# Designing a minibinder against an RNA polymerase sigma-70 factor

The target is an RNA polymerase sigma-70 factor from Reichenbachiella sp., possibly a single domain of it: MSIVEEDKLINKLKNGCHQSFTNLFHLYAKKLYNFAYKYTESHAESEEIVQEVFLKIWNKKDSINPKLSFNAFVITIAKNLIFNKIKKEASRRQYRAQIASSEMITNETENNVIFADLAELANNKVESLPPKRKQIYLLRRDSGLSVKEIAAQLGIAESTVENQMNKAIKTLKSNLSNFS

The starting minibinder is: SSKHMTSREMYDRLYELVKNGAPDSELLELALEFIDDRVEPGFDFLDAVNDVARLGKMVRAMVRNQ

Structure prediction before any mutation:
Amino acid sequence: MSIVEEDKLINKLKNGCHQSFTNLFHLYAKKLYNFAYKYTESHAESEEIVQEVFLKIWNKKDSINPKLSFNAFVITIAKNLIFNKIKKEASRRQYRAQIASSEMITNETENNVIFADLAELANNKVESLPPKRKQIYLLRRDSGLSVKEIAAQLGIAESTVENQMNKAIKTLKSNLSNFS
Amino acid sequence: SSKHMTSREMYDRLYELVKNGAPDSELLELALEFIDDRVEPGFDFLDAVNDVARLGKMVRAMVRNQ
């Protein structure tokens, strides 16, 4: 549980320690399974994701940045695996459908810009949140801490953490609604 | 039972809109619906926004290859 203990495991993993790899797997397996299940809604796929993520972590251990969140590193790998599966499934469906070319004009640059702009707008707005609200939002998001853990770490009430999270979400959603 | 639009369902809905030349306003409406649907307990707001951005990029690449 200690941040210091986890950092030691991560540094040992970077040096090729199999026991540290096994210990990190046990620390993260349940959380990663639950995360994957939210996307896959499948026991089998979620178990596959957990194993594939840790295989990739072992293969990328030299590139782990100890100054950055290991939780975020794990989640990034998991998301990439999940969305790659969606992409592969879609490619197979579309290829077999043999969809005829359409001369309908789509502004490829505009469409890419609108989705990229949406993400950029949301991220920039997080940076402009009041300092305490931003701190709470990023702790929740980046560290994976519960409301109770954040409250304990910051020495504030759980209801205050919930209020700050709700206000952050409301602000972010309001800005996206104004985007179009 | 799931009350949420899955990433697979969102991909398929985006694909049909983009393939049929839907205006940016319809694409945005669908994106905001997805984000709202994901902001229930268990999904982070920025994650939902970034997920829809990723899905949109994937869909555009797929339609271009058609």

All structures and binding effects here are computational predictions, not experimental measurements.

Round 1. With R60Y and Q66W, the binder is predicted to bind about as tightly as the starting design, which stays in place. In its third helix, Tyr60 trades arginine's contact with target Asn111 for Asn112 and Phe115. At the binder's tip, Trp66 lies against target Gln94 and Gln98, where glutamine only grazed Gln94. Extra aromatic contact does not automatically pay.

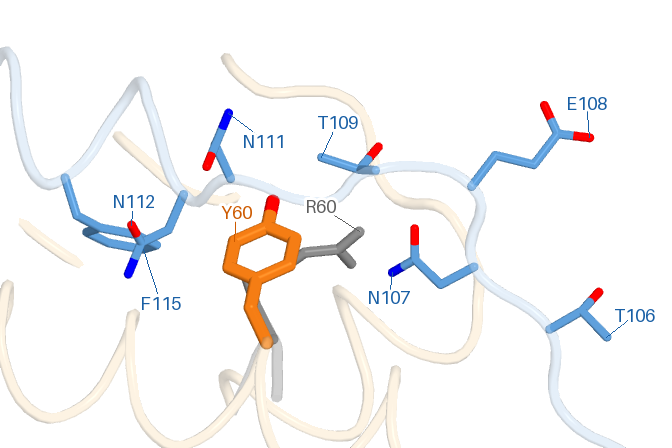
R60Y near target Asn111, Asn112 and Phe115, with the old side chain gray, the new one orange and target residues blue. Here and below, any dashes link polar atoms that lie close in one sampled model; the discussion ignores those that don't recur across predictions.

Round 2. L27K and A53K give a binder predicted to bind more tightly, and both are carried forward. In the second helix, Lys27 gives up leucine's packing on target Asn111 and only brushes Glu108, Ile114 and Phe115. In the third, Lys53 rests on target Ala116 where alanine met Phe115. Binder Glu40 also gains a salt bridge to target Lys173. Lysine's long hydrocarbon stem and charged tip may suit partly exposed sites, but neither mutation can be credited alone.

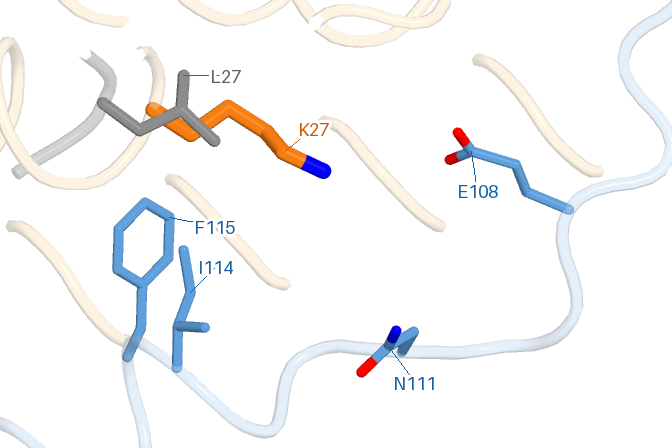
L27K with target Glu108, Asn111, Ile114 and Phe115.

Round 3. The pair I35V and F43L is predicted to bind more weakly than the best design so far and is dropped. Binder Ile35, in the second helix, packed on target Leu176, which the shorter valine hardly reaches. In the following loop, Phe43 lay against target Lys38 and Tyr39, while leucine keeps only Lys38. Both mutations shrink a hydrophobic side chain, so lost packing is the likely cost.

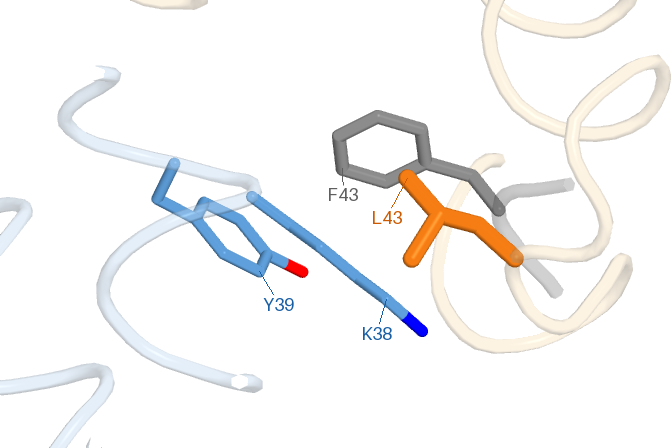
F43L beside target Lys38 and Tyr39.

Round 4. R60I and A61E leave predicted binding essentially unchanged, and neither is kept. Binder Ile60 settles against target Asn111 and Asn112, on a loop that arginine now only skimmed. Position 61 makes no steady contact as alanine or glutamate. Binder Val63 loses target Thr106, which may offset the new packing.

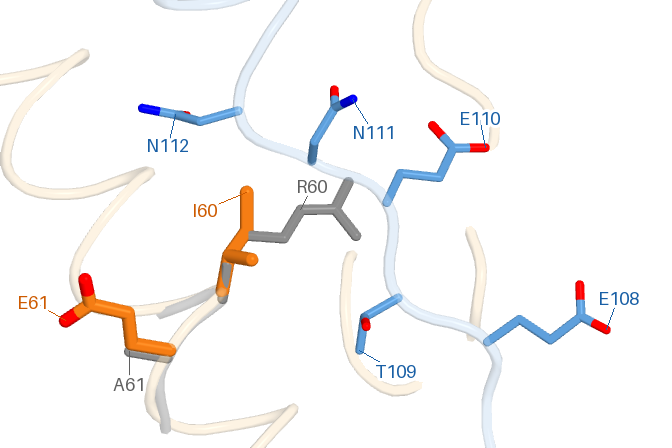
R60I and A61E near the target loop from Glu108 to Asn112.

Round 5. After D12S and L28Y, the binder is predicted to bind more weakly, so both are discarded. In the first helix, serine cannot keep Asp12's salt bridge to target Arg93. In the second, Leu28 packed on target Leu118, Phe179 and Ser180, whereas tyrosine turns to Phe115 and Asp117, hydrogen bonding to the latter. That bond apparently does not repay the lost charge pair and hydrophobic fit.

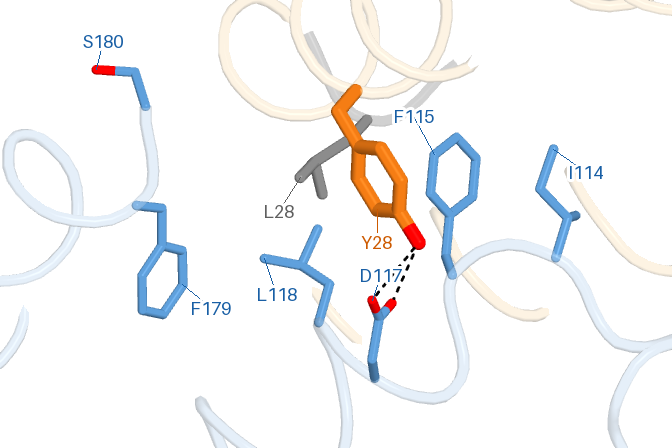
L28Y among target Phe115, Asp117, Leu118, Phe179 and Ser180.

Round 6. R8K and R38K yield a design predicted to bind much more weakly, and it is set aside. Binder Arg8, in the first helix, formed salt bridges with target Glu45 and Glu89; lysine retains only the packing on Ile86. Binder position 38 scarcely meets the target either way, which makes position 8 the likelier cause. Arginine's broad guanidinium group can span two carboxylates more readily than lysine's amine, despite their equal charge.

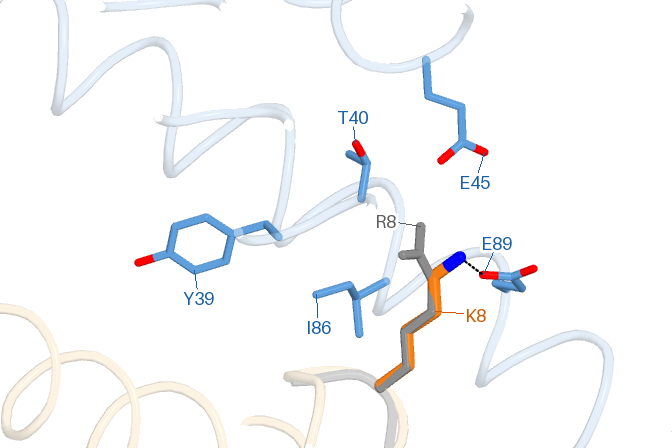
R8K with target Glu45, Ile86 and Glu89.

Round 7. Carrying P41Y and R60I, the binder is predicted to bind more tightly and becomes the best design so far. At the end of the second helix, proline had no lasting contact, but Tyr41 hydrogen bonds to target Glu41. Binder Ile60 replaces arginine's glancing contacts with packing on target Glu110, Asn111 and Asn112. Since R60I brought no gain alongside A61E, the tyrosine or the combination may matter most.

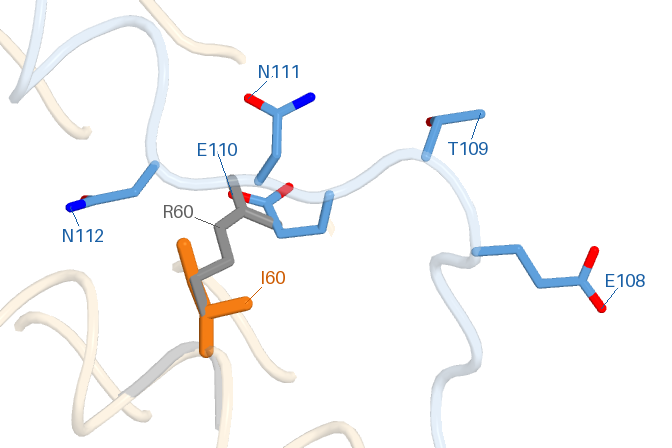
R60I against target Glu110, Asn111 and Asn112.

Round 8. With K3L and M62E, predicted binding is about the same, and the design is not adopted. Position 3, in the binder's opening loop, has no steady partner before or after. Late in the third helix, Glu62 hydrogen bonds to target Ser91, where methionine packed. One modest contact seems simply to replace another.

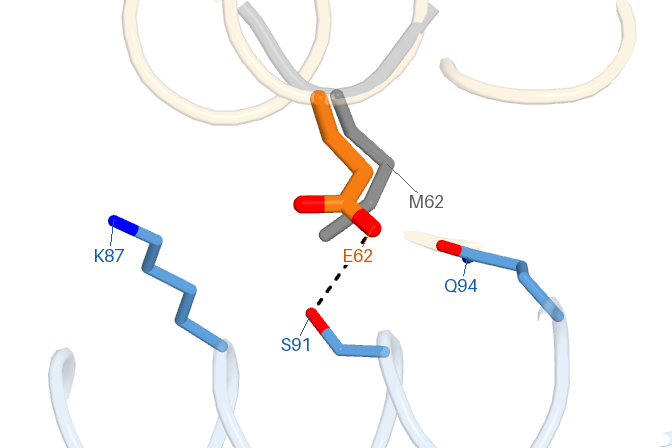
M62E near target Lys87, Ser91 and Gln94.

Round 9. S7A, together with M62E, makes no appreciable difference to predicted binding, and neither is retained. Binder position 7, in the first helix, just grazes target Phe83 and Ile86 as serine or alanine. Binder Glu62 now both packs on target Ser91 and hydrogen bonds to it, again suggesting that this site accepts polar or nonpolar side chains.

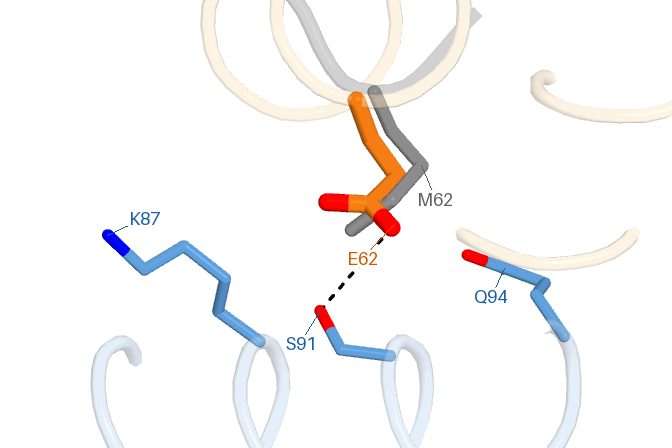
M62E with target Lys87, Ser91 and Gln94.

Round 10. The binder with F45L and L46N is predicted to bind far more weakly, and is rejected. These positions open the third helix. Phe45 packed on target Ala122, Leu172, Lys173 and Leu176, and leucine loses the last two. Leu46 nestled among target Ala122, Asn123, Val126, Tyr137 and Arg141, while asparagine keeps only Arg141. Binder Asp44 also loses its salt bridge to Arg141. This largely hydrophobic patch probably needs bulky, nonpolar partners.

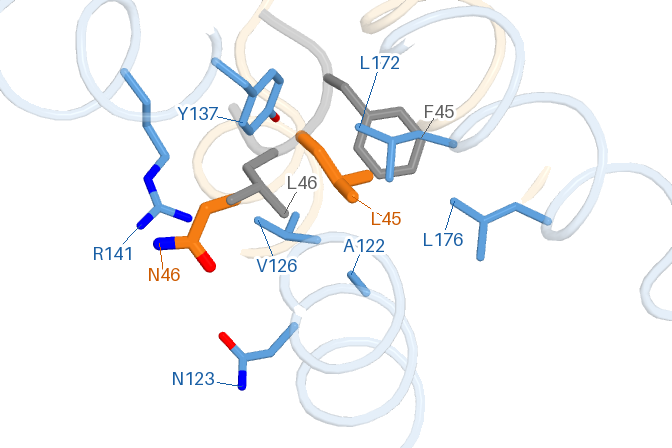
F45L and L46N among target Ala122, Val126, Tyr137, Arg141, Leu172 and Leu176.

Round 11. K53M and G56W produce a binder predicted to bind much more weakly, so neither survives. In the best design so far, binder Lys53 makes a backbone hydrogen bond with target Asn112 and packs on Phe115 and Ala116; methionine touches Phe115 and Leu118 instead. Replacing the tiny binder Gly56, tryptophan presses on target Ile114, Phe115 and Leu118, while binder Leu14 and Ala31 lose Phe115. The large ring may displace packing that already worked.

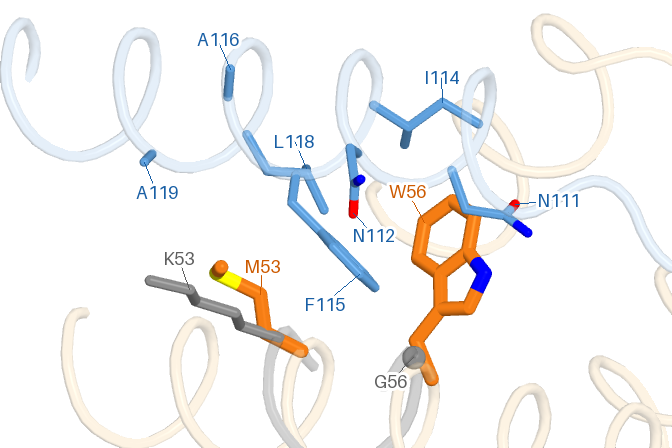
K53M and G56W near target Asn112, Ile114, Phe115, Ala116 and Leu118.

Round 12. With K53A and R54K, the design is predicted to bind far more weakly and goes no further. Binder Ala53 loses the contacts with target Asn112 and Ala116 and only skims Phe115, which binder Val52 also releases. Binder Lys54 preserves arginine's hydrogen bond to target Asn80 and its packing on Phe83. The contacts therefore point to position 53, though the pair does not isolate it.

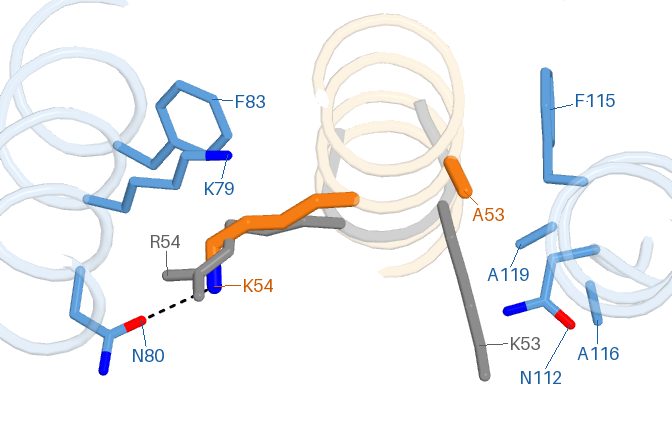
R54K and K53A with target Asn80, Phe83, Asn112, Phe115 and Ala116.

Round 13. I35A and D44N are abandoned, as this binder is predicted to bind much more weakly. Its placement on the target is too uncertain to read new contacts. Previously, binder Ile35 packed on target Leu176, and Asp44, in the loop before the third helix, hydrogen bonded to target Tyr137 and formed a salt bridge with Arg141. Alanine lacks the reach and asparagine the charge, so either could be responsible.

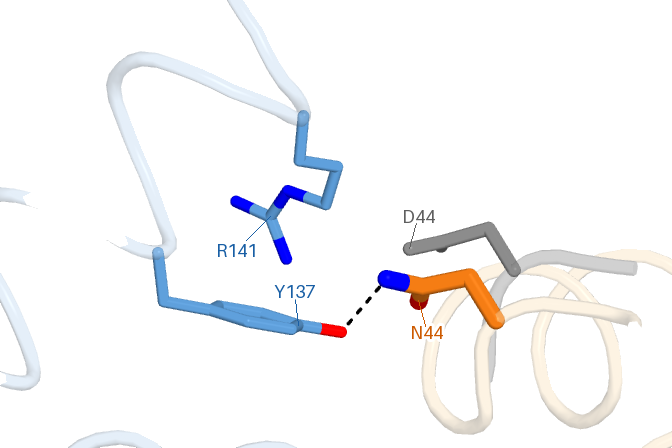
D44N beside target Tyr137 and Arg141.

Round 14. The combination of F43V and F45A is predicted to bind far more weakly, leaving the best design so far unchanged. Binder Val43 keeps target Lys38 but loses Tyr39, as leucine did. Binder Ala45 retains only Leu172 from phenylalanine's patch on the target, and neighbouring Leu46 slips off target Asn123 and Val126. Removing both rings probably leaves these surfaces poorly filled.

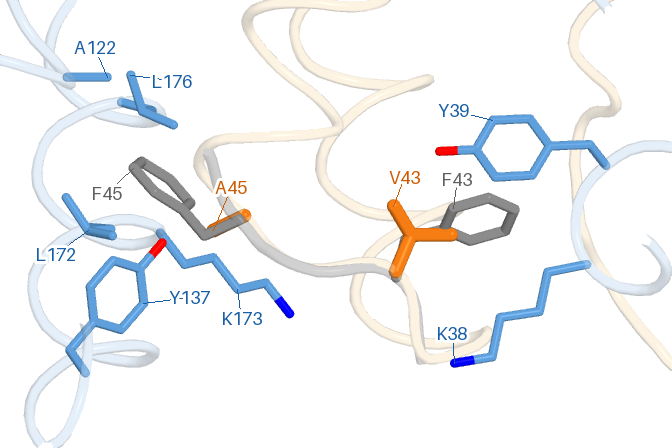
F45A and F43V with target Lys38, Tyr39, Ala122, Leu172, Lys173 and Leu176.

Round 15. Given L46K and K53L, the binder is predicted to bind much more weakly, and both are left behind. Binder Lys46 still reaches target Val126 and Tyr137, but loses Ala122 and Asn123 and puts a positive charge near Arg141, whose salt bridge with binder Asp47 disappears. Binder Leu53 keeps target Phe115 but exchanges Asn112 and Ala116 for Leu118 and Ala119. Charge repulsion is a plausible cause, although every replacement of Lys53 has also accompanied a large predicted loss.

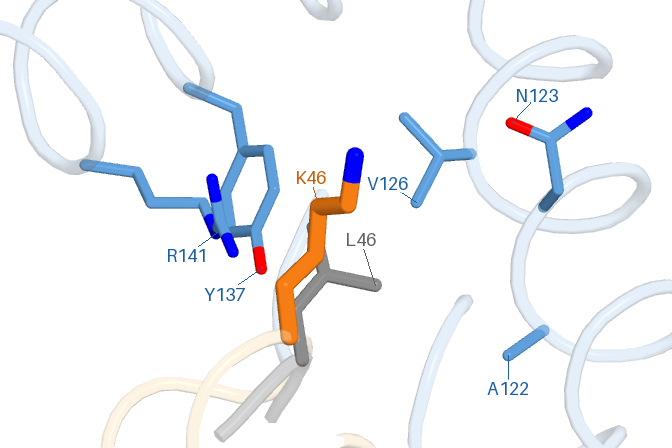
L46K among target Ala122, Asn123, Val126, Tyr137 and Arg141.

Round 16. R54E and A61E leave the binder predicted to bind about as tightly as before, and are not taken up. Binder Glu54 loses arginine's hydrogen bond to target Asn80 but still packs on Phe83, while Glu61 merely brushes target Lys87. Position 54 seems to tolerate even charge reversal, strengthening the suspicion that K53A drove the loss in round 12.

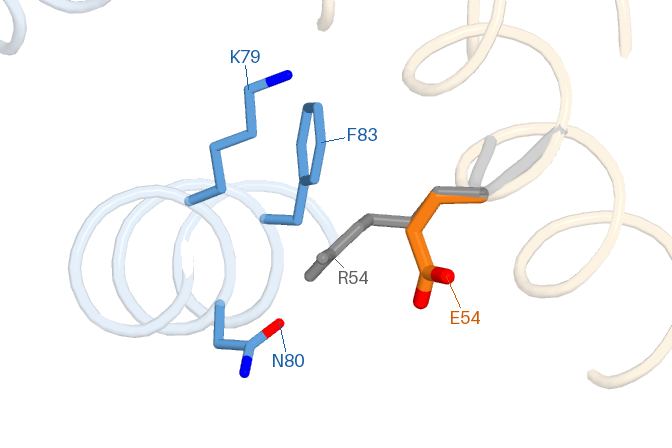
R54E near target Lys79, Asn80 and Phe83.

The best design overall comes from round 7. It carries L27K, P41Y, A53K and R60I, has a confidently modelled interface, and is predicted to bind more tightly than the start: SSKHMTSREMYDRLYELVKNGAPDSEKLELALEFIDDRVEYGFDFLDAVNDVKRLGKMVIAMVRNQ

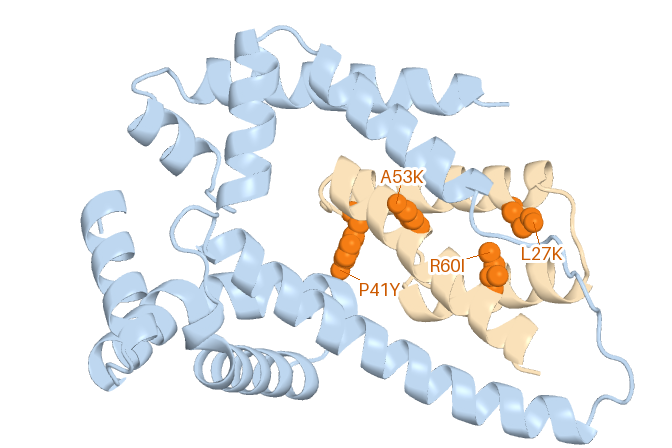
The final complex, with the target pale blue, the binder pale orange and the side chains that differ from the start as orange spheres.

The predictions favor a binder with a well-filled hydrophobic centre, although the paired mutations make each position's role an inference. Keep binder Phe45 against target Leu172 and Leu176, Leu46 against Val126 and Tyr137, Phe43 against Lys38 and Tyr39, Ile35 against Leu176, and Leu28 against Phe179.

Around that centre, they favor matched charges: binder Arg8 for target Glu45 and Glu89, Asp12 for Arg93, and Asp44 and Asp47 for Arg141. Binder Lys53 appears to suit target Phe115 and Ala116, and Tyr41 offers a hydrogen bond to target Glu41. Along the target's loop, binder Lys27 pairs with Glu110 in the final model, and Ile60 packs nearby.

Binder positions 3, 7, 54, 60, 61, 62 and 66 look tolerant of the changes tried. The predictions argue against shrinking the central hydrophobic side chains, putting a polar or positive residue at binder position 46, adding bulk at 56, or assuming that lysine can stand in for Arg8.